# Nanobody swaps against a TetR/AcrR family regulator

The target, a TetR/AcrR family transcriptional regulator from Bacillaceae: MEVQTSQNTADKIKAVSLSLFARKGFEGTSLAEIASRVGIKKPSLYAHFKNKEDIFLAVIDKVMADYIAYFETVANKLVNRQAEEKLFILLKENTDYLRDEELGLIWKRMMLFPHETLKEKLKEKFLASEEKMTGTILAILKELKEDGIIQENTEEVLDAYYCLMDGTFEQVFYYPEIEHKRRLQHSWQVFWKGIKR

The starting nanobody, numbered sequentially along its chain: QVQLQESGGGLVQAGGSLRLSCAASGSITRGSIMGWYRQAPGKEREFVATITRSGLTDYADSVKGRFTISRDNAKNTVYLQMNSLKPEDTAVYYCAVRLFNLFSYEGPDKYWGQGTQVTVSS

All the structures and binding effects here are computed predictions, and none has been measured.

## Mutant 1

Q: The binder's Ser54, in CDR2, hydrogen-bonds to target Glu93 and rests against Asp96. How is predicted binding affected by Ser54→Arg?

A: Very negatively, and the starting design remains the reference. No reliable binding pose emerges. Arginine complements these acids in charge, but is probably too long for a spot where serine bonds at close range.

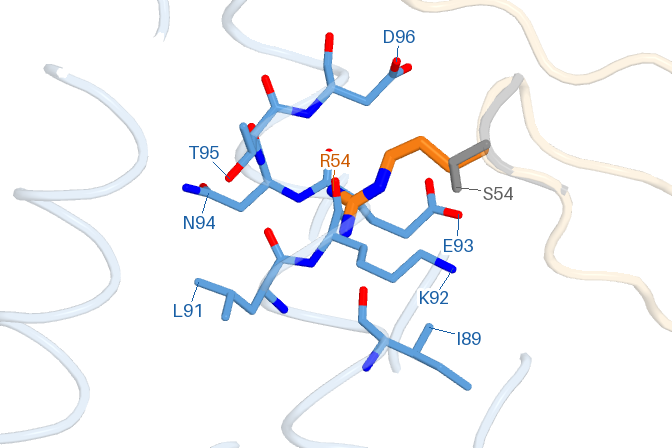
Ser54→Arg overlaid on the reference pose near target Glu93 and Asp96, with the old side chain gray, the new one orange and target residues blue. Each close-up shows one of several predicted models, with close polar atoms joined by dashes; the text follows the consensus of the predictions, so the two can differ.

## Mutant 2

Q: Leu56, also in CDR2, lies against target Leu78 and Ile89. Does Leu56→Arg make a better or a worse binder in the prediction?

A: A far worse one, with no dependable placement on the target. The swap likely forces a charge into a hydrophobic patch, close to the target's own Arg81.

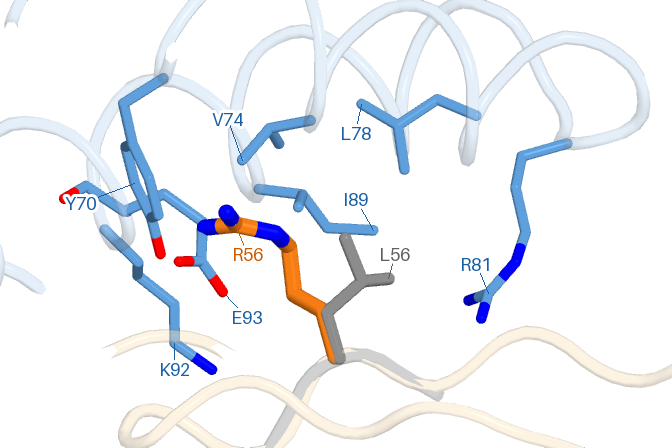
Leu56→Arg overlaid on the reference pose, with target Leu78, Arg81 and Ile89.

## Mutant 3

Q: Does Leu56→Pro, at that same contact with target Leu78 and Ile89, reduce predicted binding?

A: Yes, sharply, and the binder's position becomes uncertain. Proline is nonpolar, but it may lack the reach to cover the patch, and it constrains the loop's backbone.

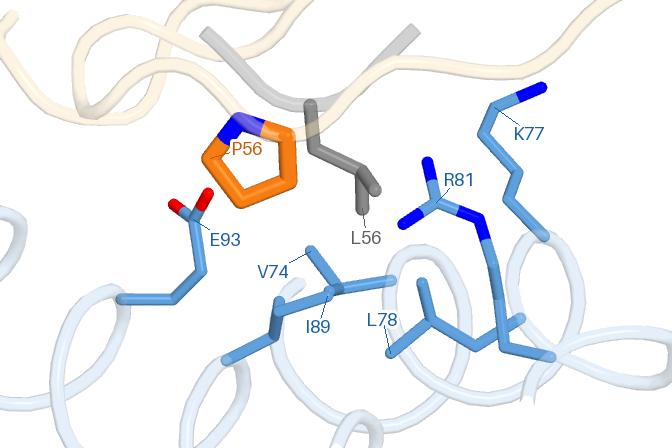
Leu56→Pro beside target Leu78 and Ile89.

## Mutant 4

Q: In CDR3, Tyr105 sits against target Asp11, Lys12 and Ala15. What does Tyr105→Trp do to modelled binding?

A: It weakens it, so the reference stands. The mutant settles into no convincing pose, perhaps because the larger double ring fits poorly against this helix.

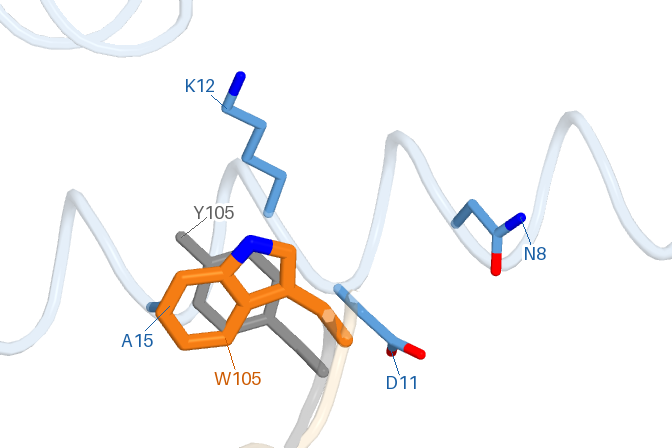
Tyr105→Trp with target Asn8, Asp11, Lys12 and Ala15.

## Mutant 5

Q: Arg30, in CDR1, forms a salt bridge with target Asp96 and leans on Asp100 and the like-charged Arg99. Would you expect a better or a worse binder from Arg30→Ile?

A: The prediction is a worse one, without a trustworthy pose. Isoleucine removes the repulsion from Arg99, but the lost salt bridge seems to matter more.

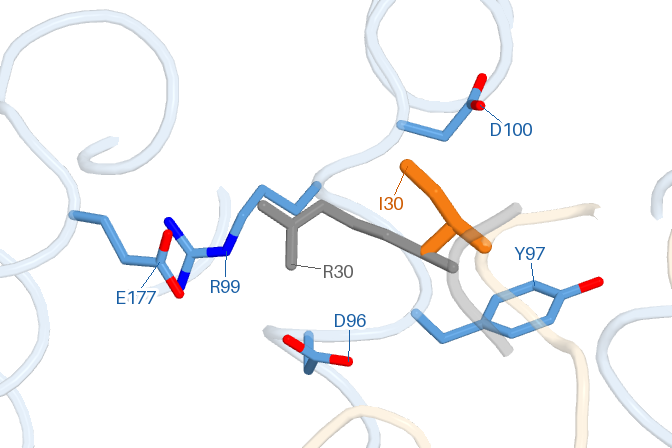
Arg30→Ile near target Asp96, Arg99 and Asp100.

## Mutant 6

Q: Back to the binder's Tyr105, against target Asp11, Lys12 and Ala15. Does Tyr105→Pro lower predicted binding?

A: No, binding holds, and the reference is unchanged. Proline touches only Asp11, which suggests that the tyrosine's wider contacts contribute little.

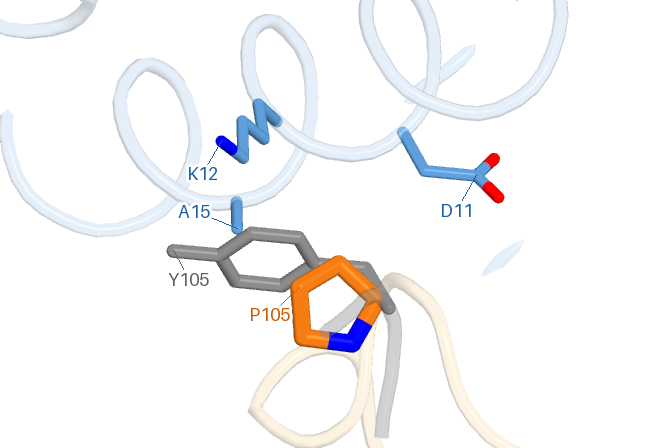
Tyr105→Pro with target Asp11, Lys12 and Ala15.

## Mutant 7

Q: Leu102, in CDR3, only grazes target Lys62 and Asp66. How does computed binding respond to Leu102→Asn?

A: Positively, and this mutant becomes the reference. Position 102 now makes a backbone hydrogen bond with Lys62. A small polar residue plausibly suits these charged neighbors better than leucine, and may let the loop settle closer.

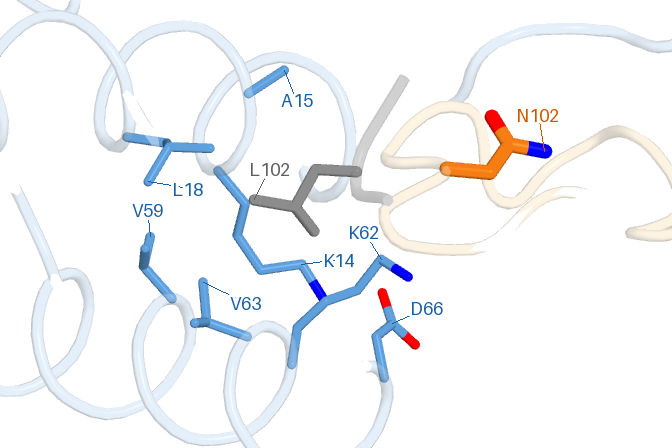
Leu102→Asn near target Lys62 and Asp66.

## Mutant 8

Q: With Asn102 in place, the binder's Tyr105 contacts target Asp11, Lys14 and Lys62. Is the binder predicted to be better or worse with Tyr105→Gln?

A: Neither; it stays comparable, and tyrosine is kept. Glutamine just brushes Asp11, so the aromatic ring again looks dispensable.

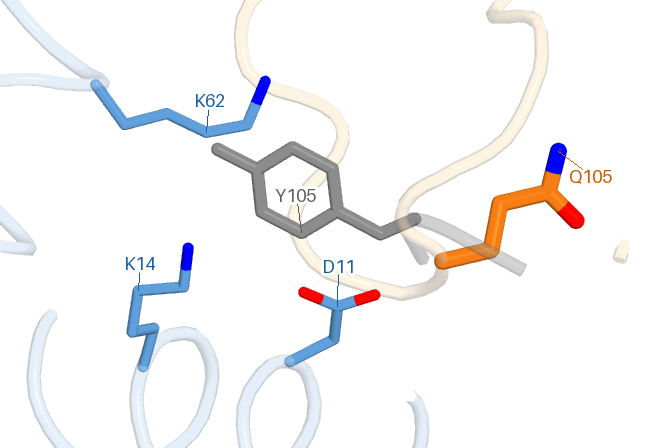
Tyr105→Gln with target Asp11, Lys14 and Lys62.

## Mutant 9

Q: Thr57, in CDR2, makes a backbone hydrogen bond with Arg81 in a target loop. Does Thr57→Glu reduce modelled binding?

A: No, it increases it, and Glu57 joins Asn102 in the reference. The backbone bond persists and no salt bridge appears, so the contacts do not explain the gain. Longer-range attraction to Arg81 is one possibility.

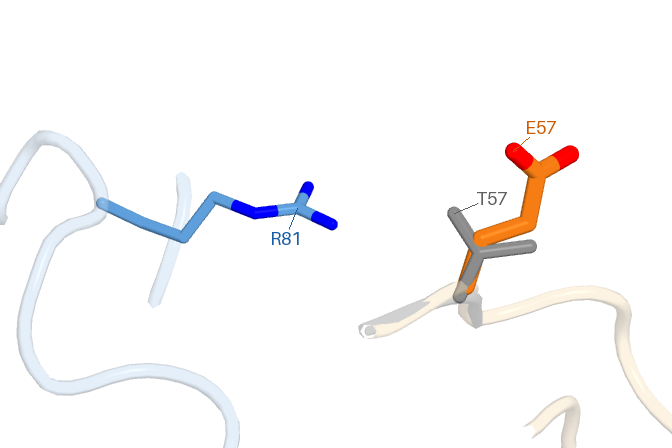
Thr57→Glu beside target Arg81.

## Mutant 10

Q: The binder's Leu56 still covers target Leu78 and Ile89. How is predicted binding affected by Leu56→Met?

A: It isn't, really, so leucine stays. Methionine keeps both contacts and also reaches Val74 and Lys77. Set beside arginine and proline, this suggests that the patch needs a hydrophobic side chain of sufficient length, with no reward for extra reach.

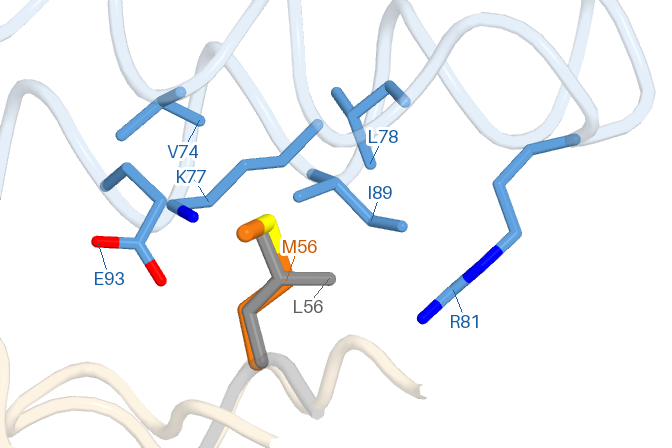
Leu56→Met among target Val74, Lys77, Leu78 and Ile89.

## Mutant 11

Q: Phe100, in CDR3, presses against target Ala69, Tyr70 and Thr73. Does Phe100→Leu give a better or a worse binder, as computed?

A: A much worse one, which cannot be placed reliably on the target. Leucine is hydrophobic too, so the size and flat face of the ring are probably what this helix surface requires.

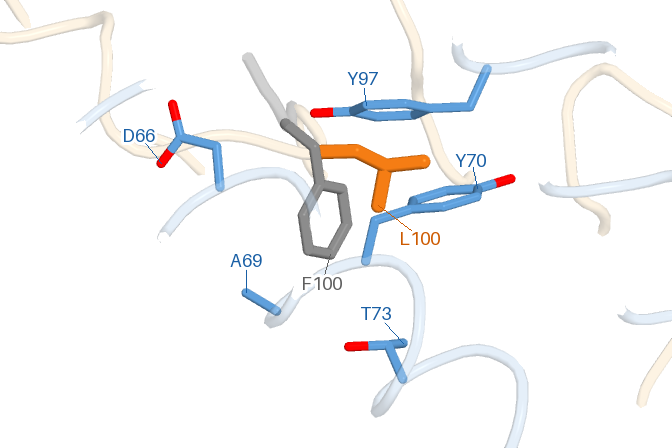
Phe100→Leu overlaid on the reference pose, with target Ala69, Tyr70 and Thr73.

## Mutant 12

Q: Asp58, in CDR2, lies against target Lys77 and forms a salt bridge with it. Does Asp58→Trp weaken predicted binding?

A: Yes, it weakens it, and aspartate stays. Tryptophan still touches Lys77, but that contact apparently cannot replace the charge pair.

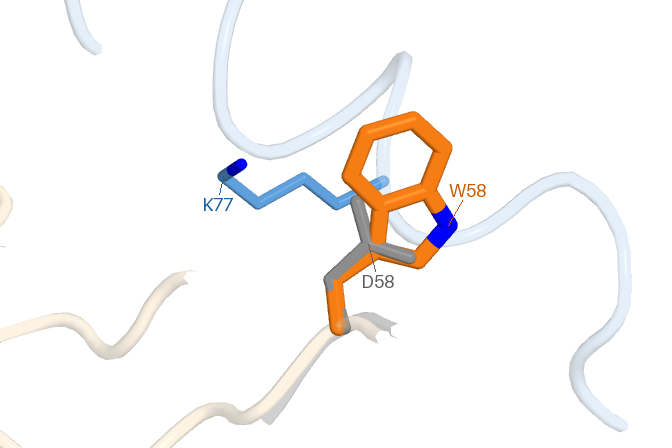
Asp58→Trp beside target Lys77.

## Mutant 13

Q: Arg98, in CDR3, makes only glancing contact with target Thr73. What effect does Arg98→Thr have on modelled binding?

A: A positive one, and the reference now carries Glu57/Thr98/Asn102. Threonine has no persistent contact with the target, so any benefit is likely indirect. Removing a long, positive side chain might help CDR3 take its bound shape, or ease repulsion from the target's lysines.

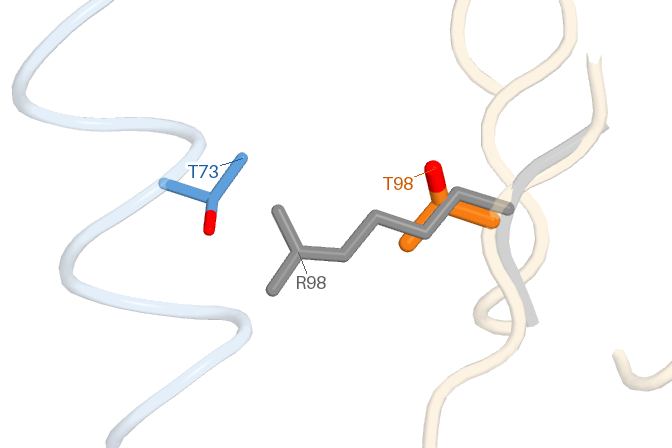
Arg98→Thr near target Thr73.

## Mutant 14

Q: The binder's Asp58 remains paired with target Lys77. Is Asp58→Ala predicted to make a better or a worse binder?

A: A far worse binder, so the reference holds. Alanine touches Lys77 without a salt bridge, and over in CDR3, Tyr105 loses its contact with target Asn8. Both swaps at 58 point to the negative charge as important; tryptophan's bulk may have softened the loss.

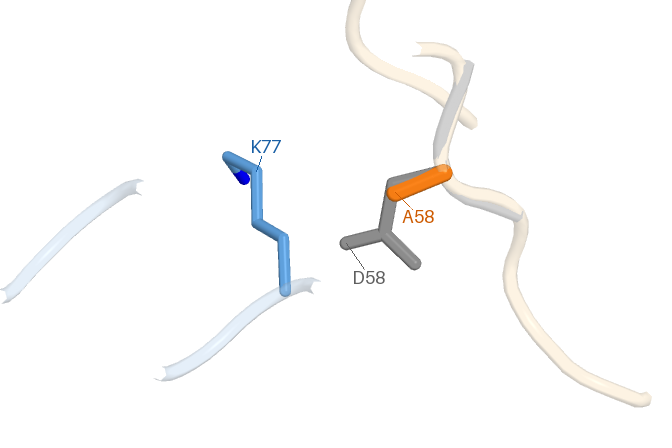
Asp58→Ala beside target Lys77.

## Mutant 15

Q: Ile33, in CDR1, nestles against target Tyr70 and Lys77. Does Ile33→His reduce computed binding?

A: Yes, greatly, and no credible pose is found. A polar ring is probably a poor substitute for a branched hydrocarbon between the tyrosine and the lysine's nonpolar stem.

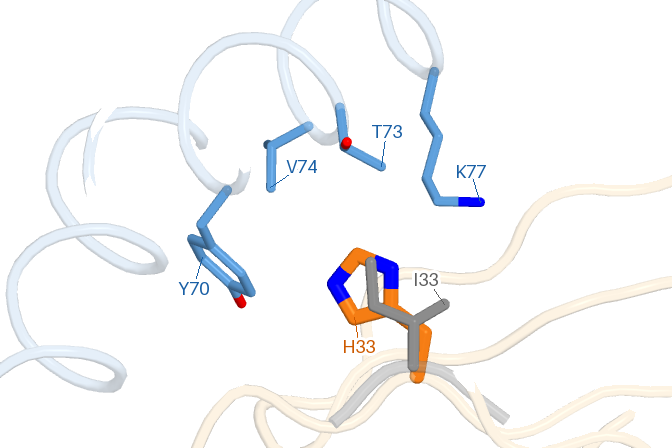
Ile33→His with target Tyr70, Thr73, Val74 and Lys77.

## Mutant 16

Q: In the current reference, Tyr105 rests on target Asn8, Asp11 and Lys12. How is predicted binding affected by Tyr105→Leu?

A: Hardly at all, and tyrosine remains. Leucine merely skims Asp11. Proline, glutamine and leucine are all tolerated, and only the larger tryptophan is penalized, so this position seems to have a size limit and little chemical preference.

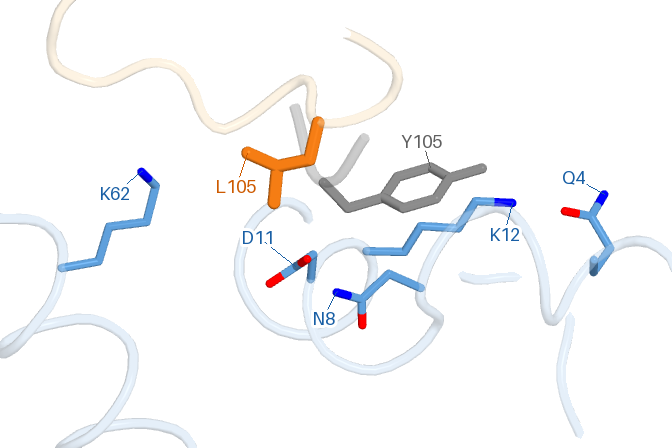
Tyr105→Leu with target Asn8, Asp11 and Lys12.

## The resulting design

The best design carries Thr57→Glu/Arg98→Thr/Leu102→Asn: QVQLQESGGGLVQAGGSLRLSCAASGSITRGSIMGWYRQAPGKEREFVATITRSGLEDYADSVKGRFTISRDNAKNTVYLQMNSLKPEDTAVYYCAVTLFNNFSYEGPDKYWGQGTQVTVSS

It is predicted to bind far better than the starting nanobody, with moderate confidence in the modelled interface.

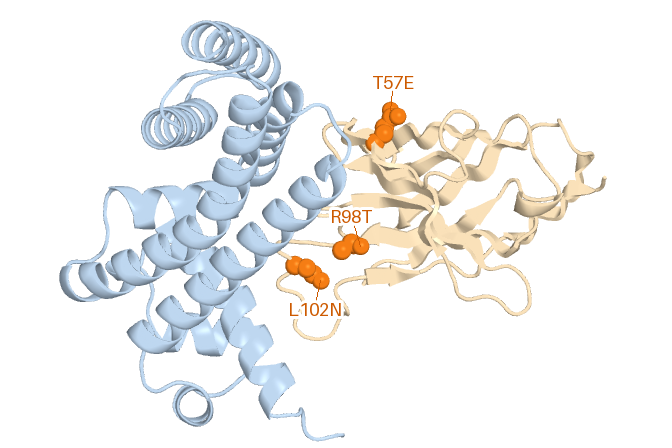
The final complex, with the target pale blue, the binder pale orange and the side chains that differ from the start as orange spheres.

## What this target wants from a binder

The predictions favor keeping a set of well-fitted hydrophobic contacts on the target's helices. They call for an aromatic ring at binder position 100, against target Ala69, Tyr70, Thr73 and Tyr97; isoleucine at 33, against Tyr70 and Lys77; and leucine or methionine at 56, over Leu78 and Ile89.

Around these, they favor specific polar partners: an acid at binder position 58 for target Lys77, arginine at 30 for Asp96, and a small hydrogen-bonding residue at 54 for Glu93. In the final model, the binder's Phe103 also lies against target Leu18, Val59, Val63 and their neighbors, Arg53 pairs with Glu177, Thr50 bonds to Lys77 and Thr52 to Glu93. No swap tests those positions.

The predicted gains come where the original side chain does little at the interface, with asparagine favored at binder position 102, glutamate at 57 and threonine at 98. Position 105 accepts varied residues smaller than tryptophan. The predictions argue against arginine at 54, arginine or proline at 56, histidine at 33, trading the ring at 100 for leucine, and giving up the salt bridges at 30 and 58.